# Reshaping a nanobody against a Bifidobacterium acetyltransferase

The starting design was a 119-residue nanobody, modelled with all three CDR loops against a GNAT family acetyltransferase from Bifidobacterium.

Target: MDAITPQFALKLTDAHARDSDQVVLVALDDDHVIGFAELLRTPRPPIDRPEAAELASLYVLADRRRQGVGRMLVEAGKRAVGNDRLALWVAGFNDNAQGFYRHIGFHETGLTQTEDMGLELEMTNY

Starting binder: QVQLQESGGGLVQAGGSLRLSCAASGTLFRFYTMGWYRQAPGKQREWVAGINPGGTTVYADFVKGRFTISRDNAKNTVFLQMNSLKPEDTAVYYCNRRPANSGRALGPWGKGTQVTVSS

Here is the predicted structure of the unmutated complex.
Amino acid sequence: MDAITPQFALKLTDAHARDSDQVVLVALDDDHVIGFAELLRTPRPPIDRPEAAELASLYVLADRRRQGVGRMLVEAGKRAVGNDRLALWVAGFNDNAQGFYRHIGFHETGLTQTEDMGLELEMTNY
Amino acid sequence: QVQLQESGGGLVQAGGSLRLSCAASGTLFRFYTMGWYRQAPGKQREWVAGINPGGTTVYADFVKGRFTISRDNAKNTVFLQMNSLKPEDTAVYYCNRRPANSGRALGPWGKGTQVTVSS
């Protein structure tokens, strides 16, 4: 049986701001964007973790999920910001996202907040 | 940087309607969670409505079904249809994108579009 071959590439995009704090990566299948990640070198309050970066966005097209795209975006994001320690928010009722983050080494810290989309849970991978 | 341009504001009598538009630049628009915000004189900017890449919408409690957020990914545009306007809705309205994982906008902010509702 043939091995499964990845069908996408990762690219740090020049289409985004070049400010010192924000990094954006895209995952491409040929020339089509199938996901993106957005990291901040300095977490935004109320995350109070000066030792970490923030994973501010992770989105993968629904029909491309469960193919390793999210994990690879997170790993490339760590390299791009030069920091393996990440903090993030995730929606309290989004069990799939929470499960994904746990699978790749994140855990809830106990800090929560309520924003426009409801309850959010802080998670870190350290 | 994402470039954002708000338009569609104006002067309207109470009970009237306005439709705001937000033109966004860039090829990643369809992956952004977008939001409308407003700031009245002497007040802090407050969130009004949000829409995620899949089209799911969320509204602040004070909207009470009077406003509708929508998006057109082909035109890189977000809209806010505002009905049953009240004098309390008078503010500068801004659009912005927010990170997918958190409800707080990333900036930078545009000039906004003024909405003035007369009694």
């Amino acid at each position: 049986m043939d091995a499964i071959t990845p069908q996408f590439a990762l690219k740090l995009t020049d289409a985004h701001a070049r400010d010192s704090d924000q990094v954006v990566l895209v995952a491409l299948d040929d020339d089509h964007v199938i996901g993106f990640a957005e990291l901040l070198r300095t977490p935004r309050p109320p995350i109070d973790r000066p030792e970490a970066a923030e994973l501010a966005s992770l989105y993968v097209l629904a029909d491309r999920r469960r193919q390793g795209v999210g994990r690879m975006l997170v790993e490339a994001g760590k390299r791009a910001v030069g920091n393996d320690r990440l903090a993030l928010w995730v929606a309290g009722f989004n069990d799939n996202a929470q499960g994904f983050y746990r699978h790749i080494g994140f855990h809830e810290t106990g800090l929560t907040q309520t924003e426009d989309m409801g309850l959010e849970l802080e998670m870190t991978n350290y | 940087q994402v470039q954002l341009q708000e338009s569609g504001g104006g002067l309207v009598q109470a009970g009237g309607s306005l439709r705001l538009s937000c033109a966004a630049s860039g090829t990643l628009f369809r992956f952004y969670t977008m939001g409308w915000y407003r700031q009245a004189p002497g007040k802090q900017r407050e969130w009004v409505a949000g829409i995620n890449p899949g089209g799911t919408t969320v509204y602040a409690d004070f909207v009470k079904g009077r406003f509708t957020i929508s998006r057109d990914n082909a035109k890189n545009t977000v809209f806010l249809q505002m009905n049953s306007l009240k004098p309390e809705d008078t503010a500068v309205y801004y659009c912005n994108r927010r990170p997918a994982n958190s409800g707080r906008a990333l900036g930078p902010w545009g000039k906004g579009t003024q909405v003035t509702v007369s009694s």

Numbering runs sequentially along each chain, without an antibody scheme. In CDR1, Leu28 and Phe31 covered a hydrophobic patch around target Val33, while CDR2 met target Tyr59 and Met117. CDR3 lay along target Ala56 and Ser57 and formed salt bridges with target Glu38 and Asp116. All structures and binding outcomes here were computed, not measured.

## Trial 1: p.Thr33Ser and p.Pro53Leu

Binder Thr33 had no stable contact, and Pro53 rested on target Tyr59. With both mutations, predicted binding weakened relative to the starting design, which remained the incumbent, or best so far.

Leu53 still met target Tyr59, but binder Asn101 lost hydrogen bonds to the target backbone. Removing proline's rigidity may have shifted the fit, though neither mutation was tested alone.

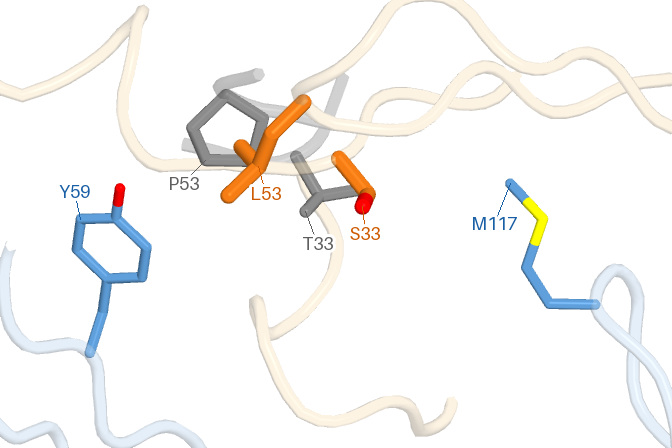
The p.Thr33Ser and p.Pro53Leu mutations, with old side chains gray, new ones orange, and target Tyr59 and Met117 blue. Dashes in these pictures mark polar contacts in a single prediction; the text goes by what most predictions agree on, which may be fewer bonds.

## Trial 2: p.Arg97His and p.Asn101His

Binder Arg97 paired with target Glu38, while Asn101 hydrogen-bonded to target Leu55, Ala56 and Tyr101. The mutant was predicted to bind about as well, and the incumbent stayed.

His97 lost the salt bridge, but His101 found the backbone of target Trp89 and Ala91, possibly offsetting the loss.

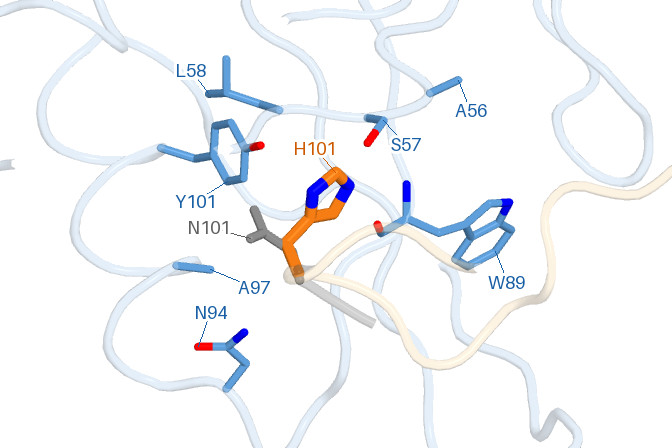
The p.Asn101His mutation near target Ala56, Trp89 and Tyr101, with the old binder overlaid on the new pose.

## Trial 3: p.Leu106Tyr

Leu106, in CDR3, leaned against target Arg44. Tyrosine was predicted to enhance affinity greatly, and this design became the incumbent.

Tyr106 touched target Arg18, Glu38 and Arg44 and hydrogen-bonded to the glutamate. It probably suited this charged patch by offering a flat ring to the arginines and a hydroxyl to the acid.

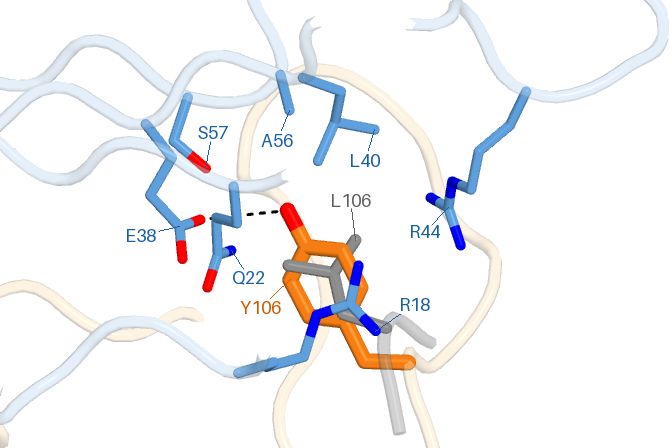
The p.Leu106Tyr mutation among target Arg18, Glu38 and Arg44.

## Trial 4: p.Thr27Arg and p.Leu28Pro

In CDR1, Thr27 grazed target His16, and Leu28 nestled against target His16, Val26, Val33 and Phe36. The mutations loosened the modelled grip sharply and were dropped.

Arg27 only skimmed the surface, and Pro28 held no lasting contact. Lost hydrophobic packing is a likely cause, although arginine may have contributed.

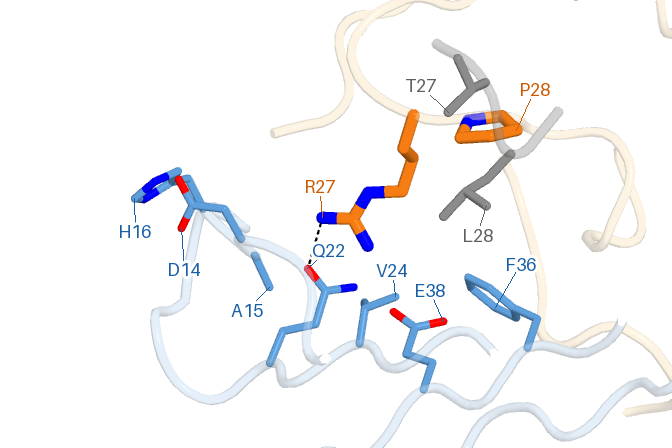
The p.Thr27Arg and p.Leu28Pro mutations near target His16, Val24 and Phe36.

## Trial 5: p.Pro53Val and p.Arg104Ile

Binder Pro53 sat on target Tyr59. In CDR3, Arg104 hydrogen-bonded to target Arg44 and Pro45 and paired with target Glu115. Carrying both mutations, the binder was badly impaired in predicted binding and was discarded.

Val53 kept its tyrosine contact, while Ile104 lost the polar links. Either lost rigidity or a hydrophobic group in charged surroundings could have been responsible.

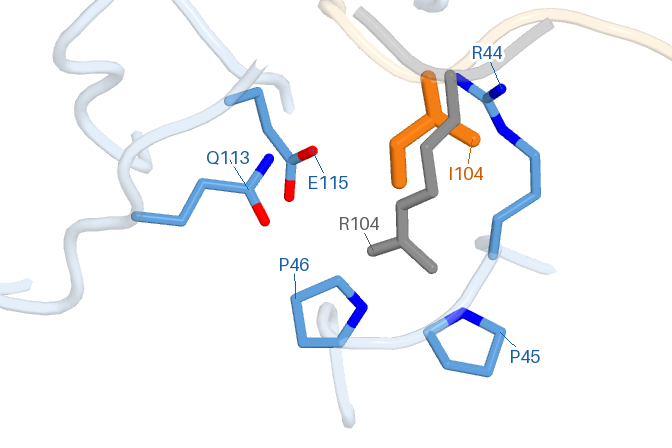
The p.Arg104Ile mutation near target Arg44, Pro45 and Glu115.

## Trial 6: p.Thr33Ile and p.Pro99Trp

Binder Thr33 still lacked a partner, and Pro99 in CDR3 touched only target Ala56. The pair was computed to be affinity-enhancing and joined the incumbent.

Trp99 reached target Arg18, Gln22, Glu38, Arg44 and Ala56, and binder Tyr106 gained a hydrogen bond to target Gln22. Ile33 made no persistent contact, so the broad indole ring seems the likelier contributor, though this trial did not separate them.

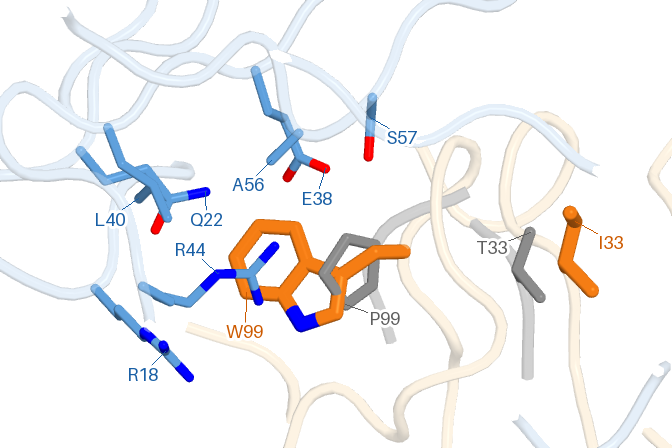
The p.Thr33Ile and p.Pro99Trp mutations, with target Arg18, Gln22, Glu38 and Arg44.

## Trial 7: p.Trp99Ser

Serine replaced binder Trp99, which spanned the charged patch and target Ala56. Predicted binding weakened greatly, and tryptophan stayed.

Ser99 hydrogen-bonded to target Arg44 and the Ala56 backbone, but those bonds apparently could not replace the ring's broad packing.

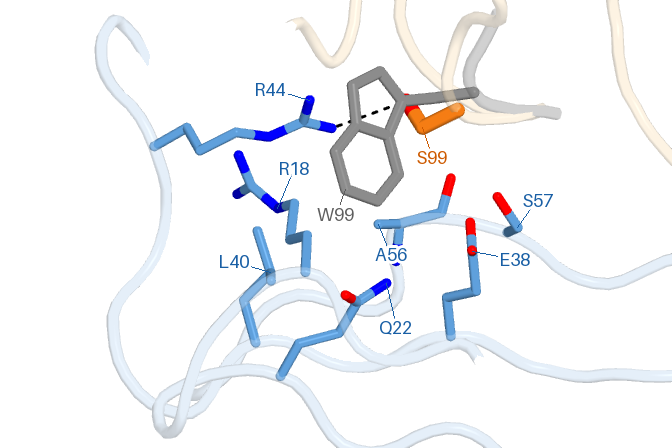
The p.Trp99Ser mutation near target Arg44 and Ala56.

## Trial 8: p.Trp99Gly

Glycine removed the same binder side chain from between target Arg18, Glu38 and Arg44. This was predicted to make the nanobody bind far worse, so the incumbent stood.

Gly99 merely brushed target Ala56 and Ser57. Its neighbours gained hydrogen bonds to the target backbone, which evidently did not compensate for the missing bulk.

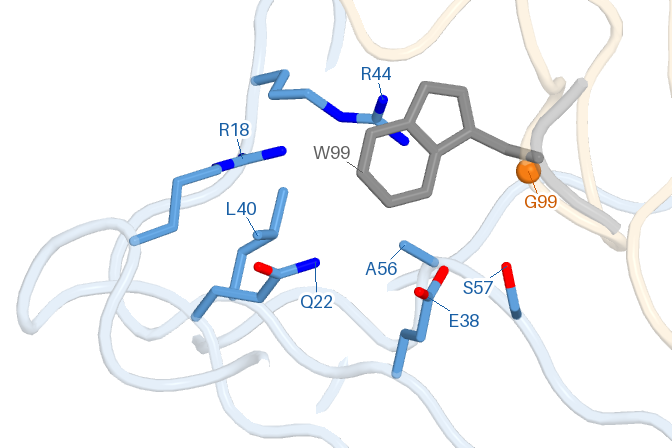
The p.Trp99Gly mutation near target Glu38, Ala56 and Ser57.

## Trial 9: p.Trp99Ser and p.Arg104Gly

Binder Trp99 covered the charged patch, while Arg104 bonded to the backbone of target Pro45 near the like-charged target Arg44. The pair was predicted to reduce affinity steeply and was rejected.

Ser99 again bonded to target Arg44, and Gly104 made only glancing contact. Any relief from repulsion was probably outweighed by losing the ring.

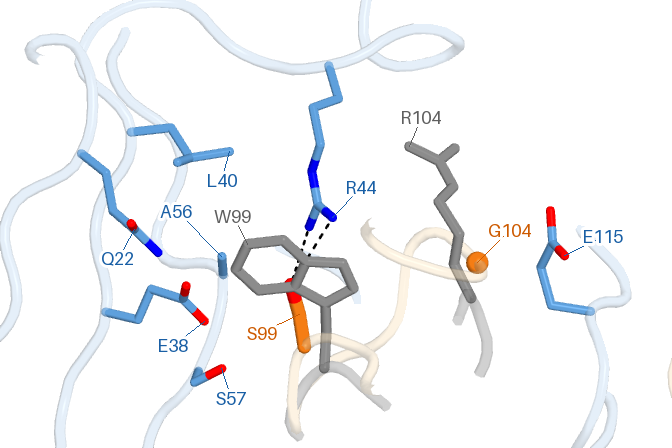
The p.Trp99Ser and p.Arg104Gly mutations, with target Arg44, Ala56 and Glu115.

## Trial 10: p.Ser102His and p.Arg104Asp

In CDR3, Ser102 lay against target Trp89 and hydrogen-bonded to target Glu120, while Arg104 held target Pro45. The modelled grip became much looser, and neither mutation was kept.

His102 touched target Arg44 and Trp89 but lost the glutamate bond, and Asp104 brought negative charge near target Glu115. Both effects plausibly hurt.

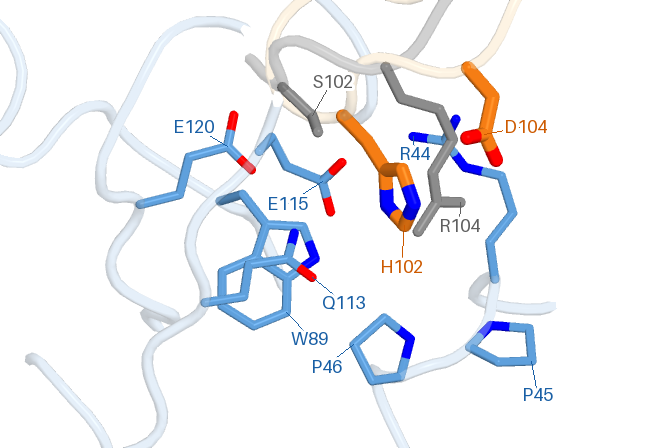
The p.Ser102His and p.Arg104Asp mutations near target Trp89, Glu115 and Glu120.

## Trial 11: p.Val58Ile and p.Arg104Gly

Val58 in CDR2 touched target Met117, and binder Arg104 sat by target Arg44 and Pro45. With these mutations, predicted binding was essentially unchanged, and the incumbent remained.

Ile58 kept the methionine contact, Gly104 scarcely reached the target, and binder Arg98 gained a salt bridge to target Glu120. Arg104 therefore looked dispensable, at least alongside Ile58.

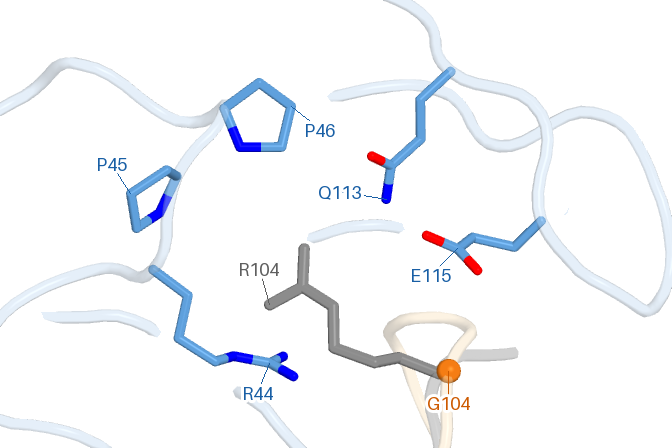
The p.Arg104Gly mutation near target Arg44, Pro45 and Glu115.

## Trial 12: p.Phe31Tyr and p.Gly103Ala

Binder Phe31 lay among target Val33, Ile34, Phe36, Tyr59 and Leu61, and the backbone of binder Gly103 bonded to target Glu120. The pair was computed to be strongly affinity-reducing and was dropped.

The mutant could not be placed reliably, so contacts cannot explain the result. A hydroxyl in a hydrophobic patch and strain in CDR3 are only guesses.

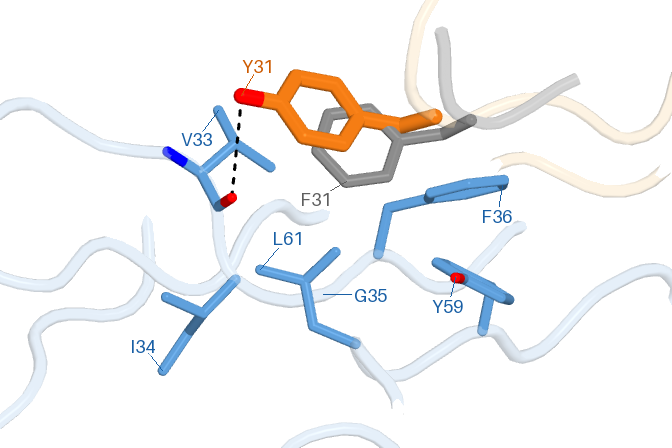
The p.Phe31Tyr mutation, with target Val33, Phe36, Tyr59 and Leu61.

## Trial 13: p.Pro53Phe and p.Gly54Leu

In CDR2, Pro53 rested on target Tyr59, which Gly54 just grazed. Predicted binding fell far below that of the incumbent, which was retained.

Neither larger side chain found a new partner, and CDR1 lost contacts with target His16 and Phe36. The proline and glycine may have supported a loop shape that these replacements disturbed.

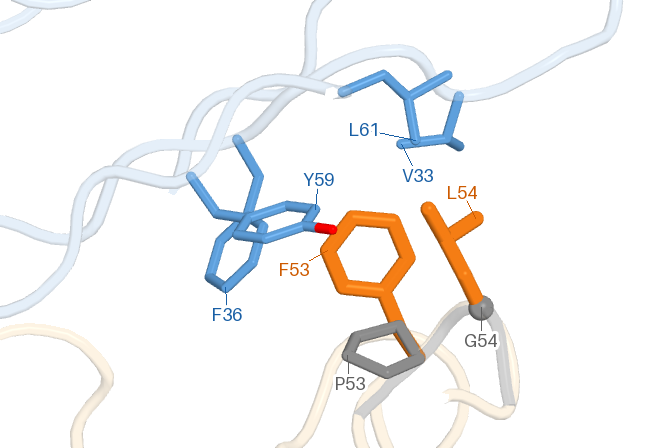
The p.Pro53Phe and p.Gly54Leu mutations near target Tyr59, with the old binder overlaid on the new pose.

## Trial 14: p.Asn52Leu and p.Arg98Lys

Asn52 in CDR2 had no regular partner, and Arg98 in CDR3 lay against target Met117. The mutations were predicted to make the nanobody bind better, and both were carried forward.

Lys98 touched target Asp116 and Met117, forming a salt bridge with the aspartate. Binder Ile33 now met the methionine, and Leu52 brushed it. Charge pairing, a more hydrophobic setting for the methionine, or both may have helped.

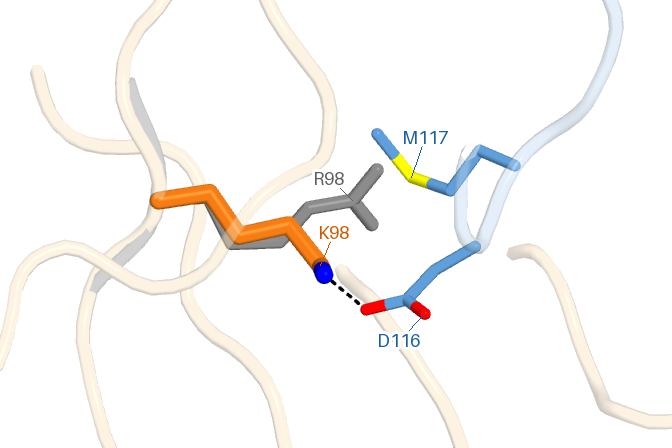
The p.Arg98Lys mutation beside target Asp116 and Met117.

## Trial 15: p.Trp99Ala and p.Gly107Glu

Binder Trp99 still covered the charged patch, while Gly107 lightly touched target Arg18. The pair was predicted to reduce affinity severely and was set aside.

Ala99 retained only target Ala56, Glu107 found no stable partner, and binder Arg97 lost its salt bridge. Given the earlier trials, losing tryptophan was probably enough.

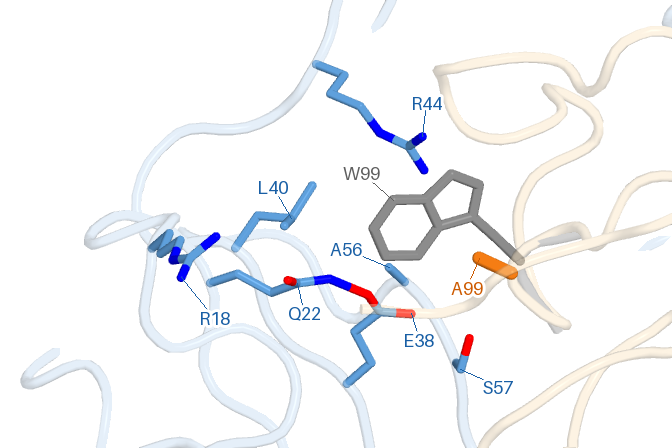
The p.Trp99Ala mutation near target Arg18, Glu38 and Ala56.

## Trial 16: p.Trp99Ser

Serine again displaced binder Trp99 from the charged patch, now with Leu52 and Lys98 present. The modelled grip loosened greatly, and the incumbent held.

Ser99 made the same hydrogen bonds to target Arg44 and Ala56 as in trial 7. Gains elsewhere had apparently not made the ring expendable.

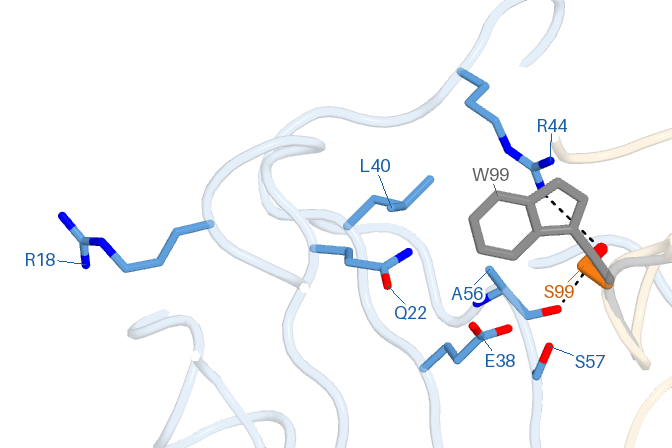
The p.Trp99Ser mutation among target Gln22, Arg44 and Ala56.

## The final design and what this target favors

The best design came from trial 14 and carried p.Thr33Ile, p.Asn52Leu, p.Arg98Lys, p.Pro99Trp and p.Leu106Tyr. It was predicted to bind far better than the start, with a confidently modelled interface.

Final binder: QVQLQESGGGLVQAGGSLRLSCAASGTLFRFYIMGWYRQAPGKQREWVAGILPGGTTVYADFVKGRFTISRDNAKNTVFLQMNSLKPEDTAVYYCNRKWANSGRAYGPWGKGTQVTVSS

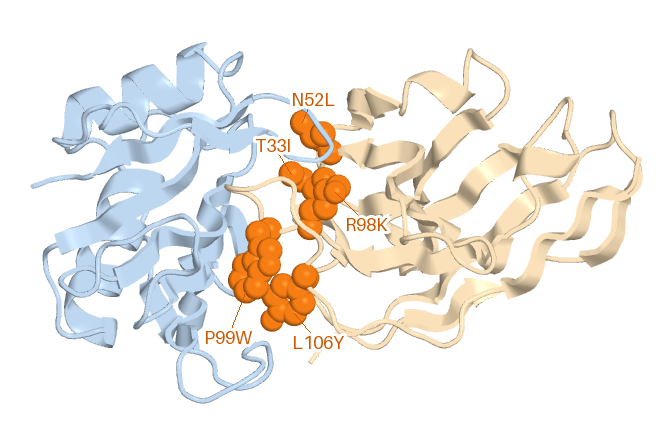
The final complex, with the target pale blue, the binder pale orange and mutated side chains as orange spheres.

The predictions favor large aromatics at binder positions 99 and 106, facing the patch of target Arg18, Gln22, Glu38 and Arg44. Single mutations support both Trp99 and Tyr106.

Less certainly, since the evidence came from paired mutations, they favor binder Leu28 and Phe31 on the hydrophobic patch, Lys98 beside target Asp116, and nonpolar side chains around target Met117. They also favor keeping binder Pro53, Gly54, Ser102 and Gly103.

Binder position 104 tolerated glycine in one pairing, whereas designs with isoleucine or aspartate there fared poorly. Above all, the predictions argue against a small residue at position 99, even one that adds hydrogen bonds.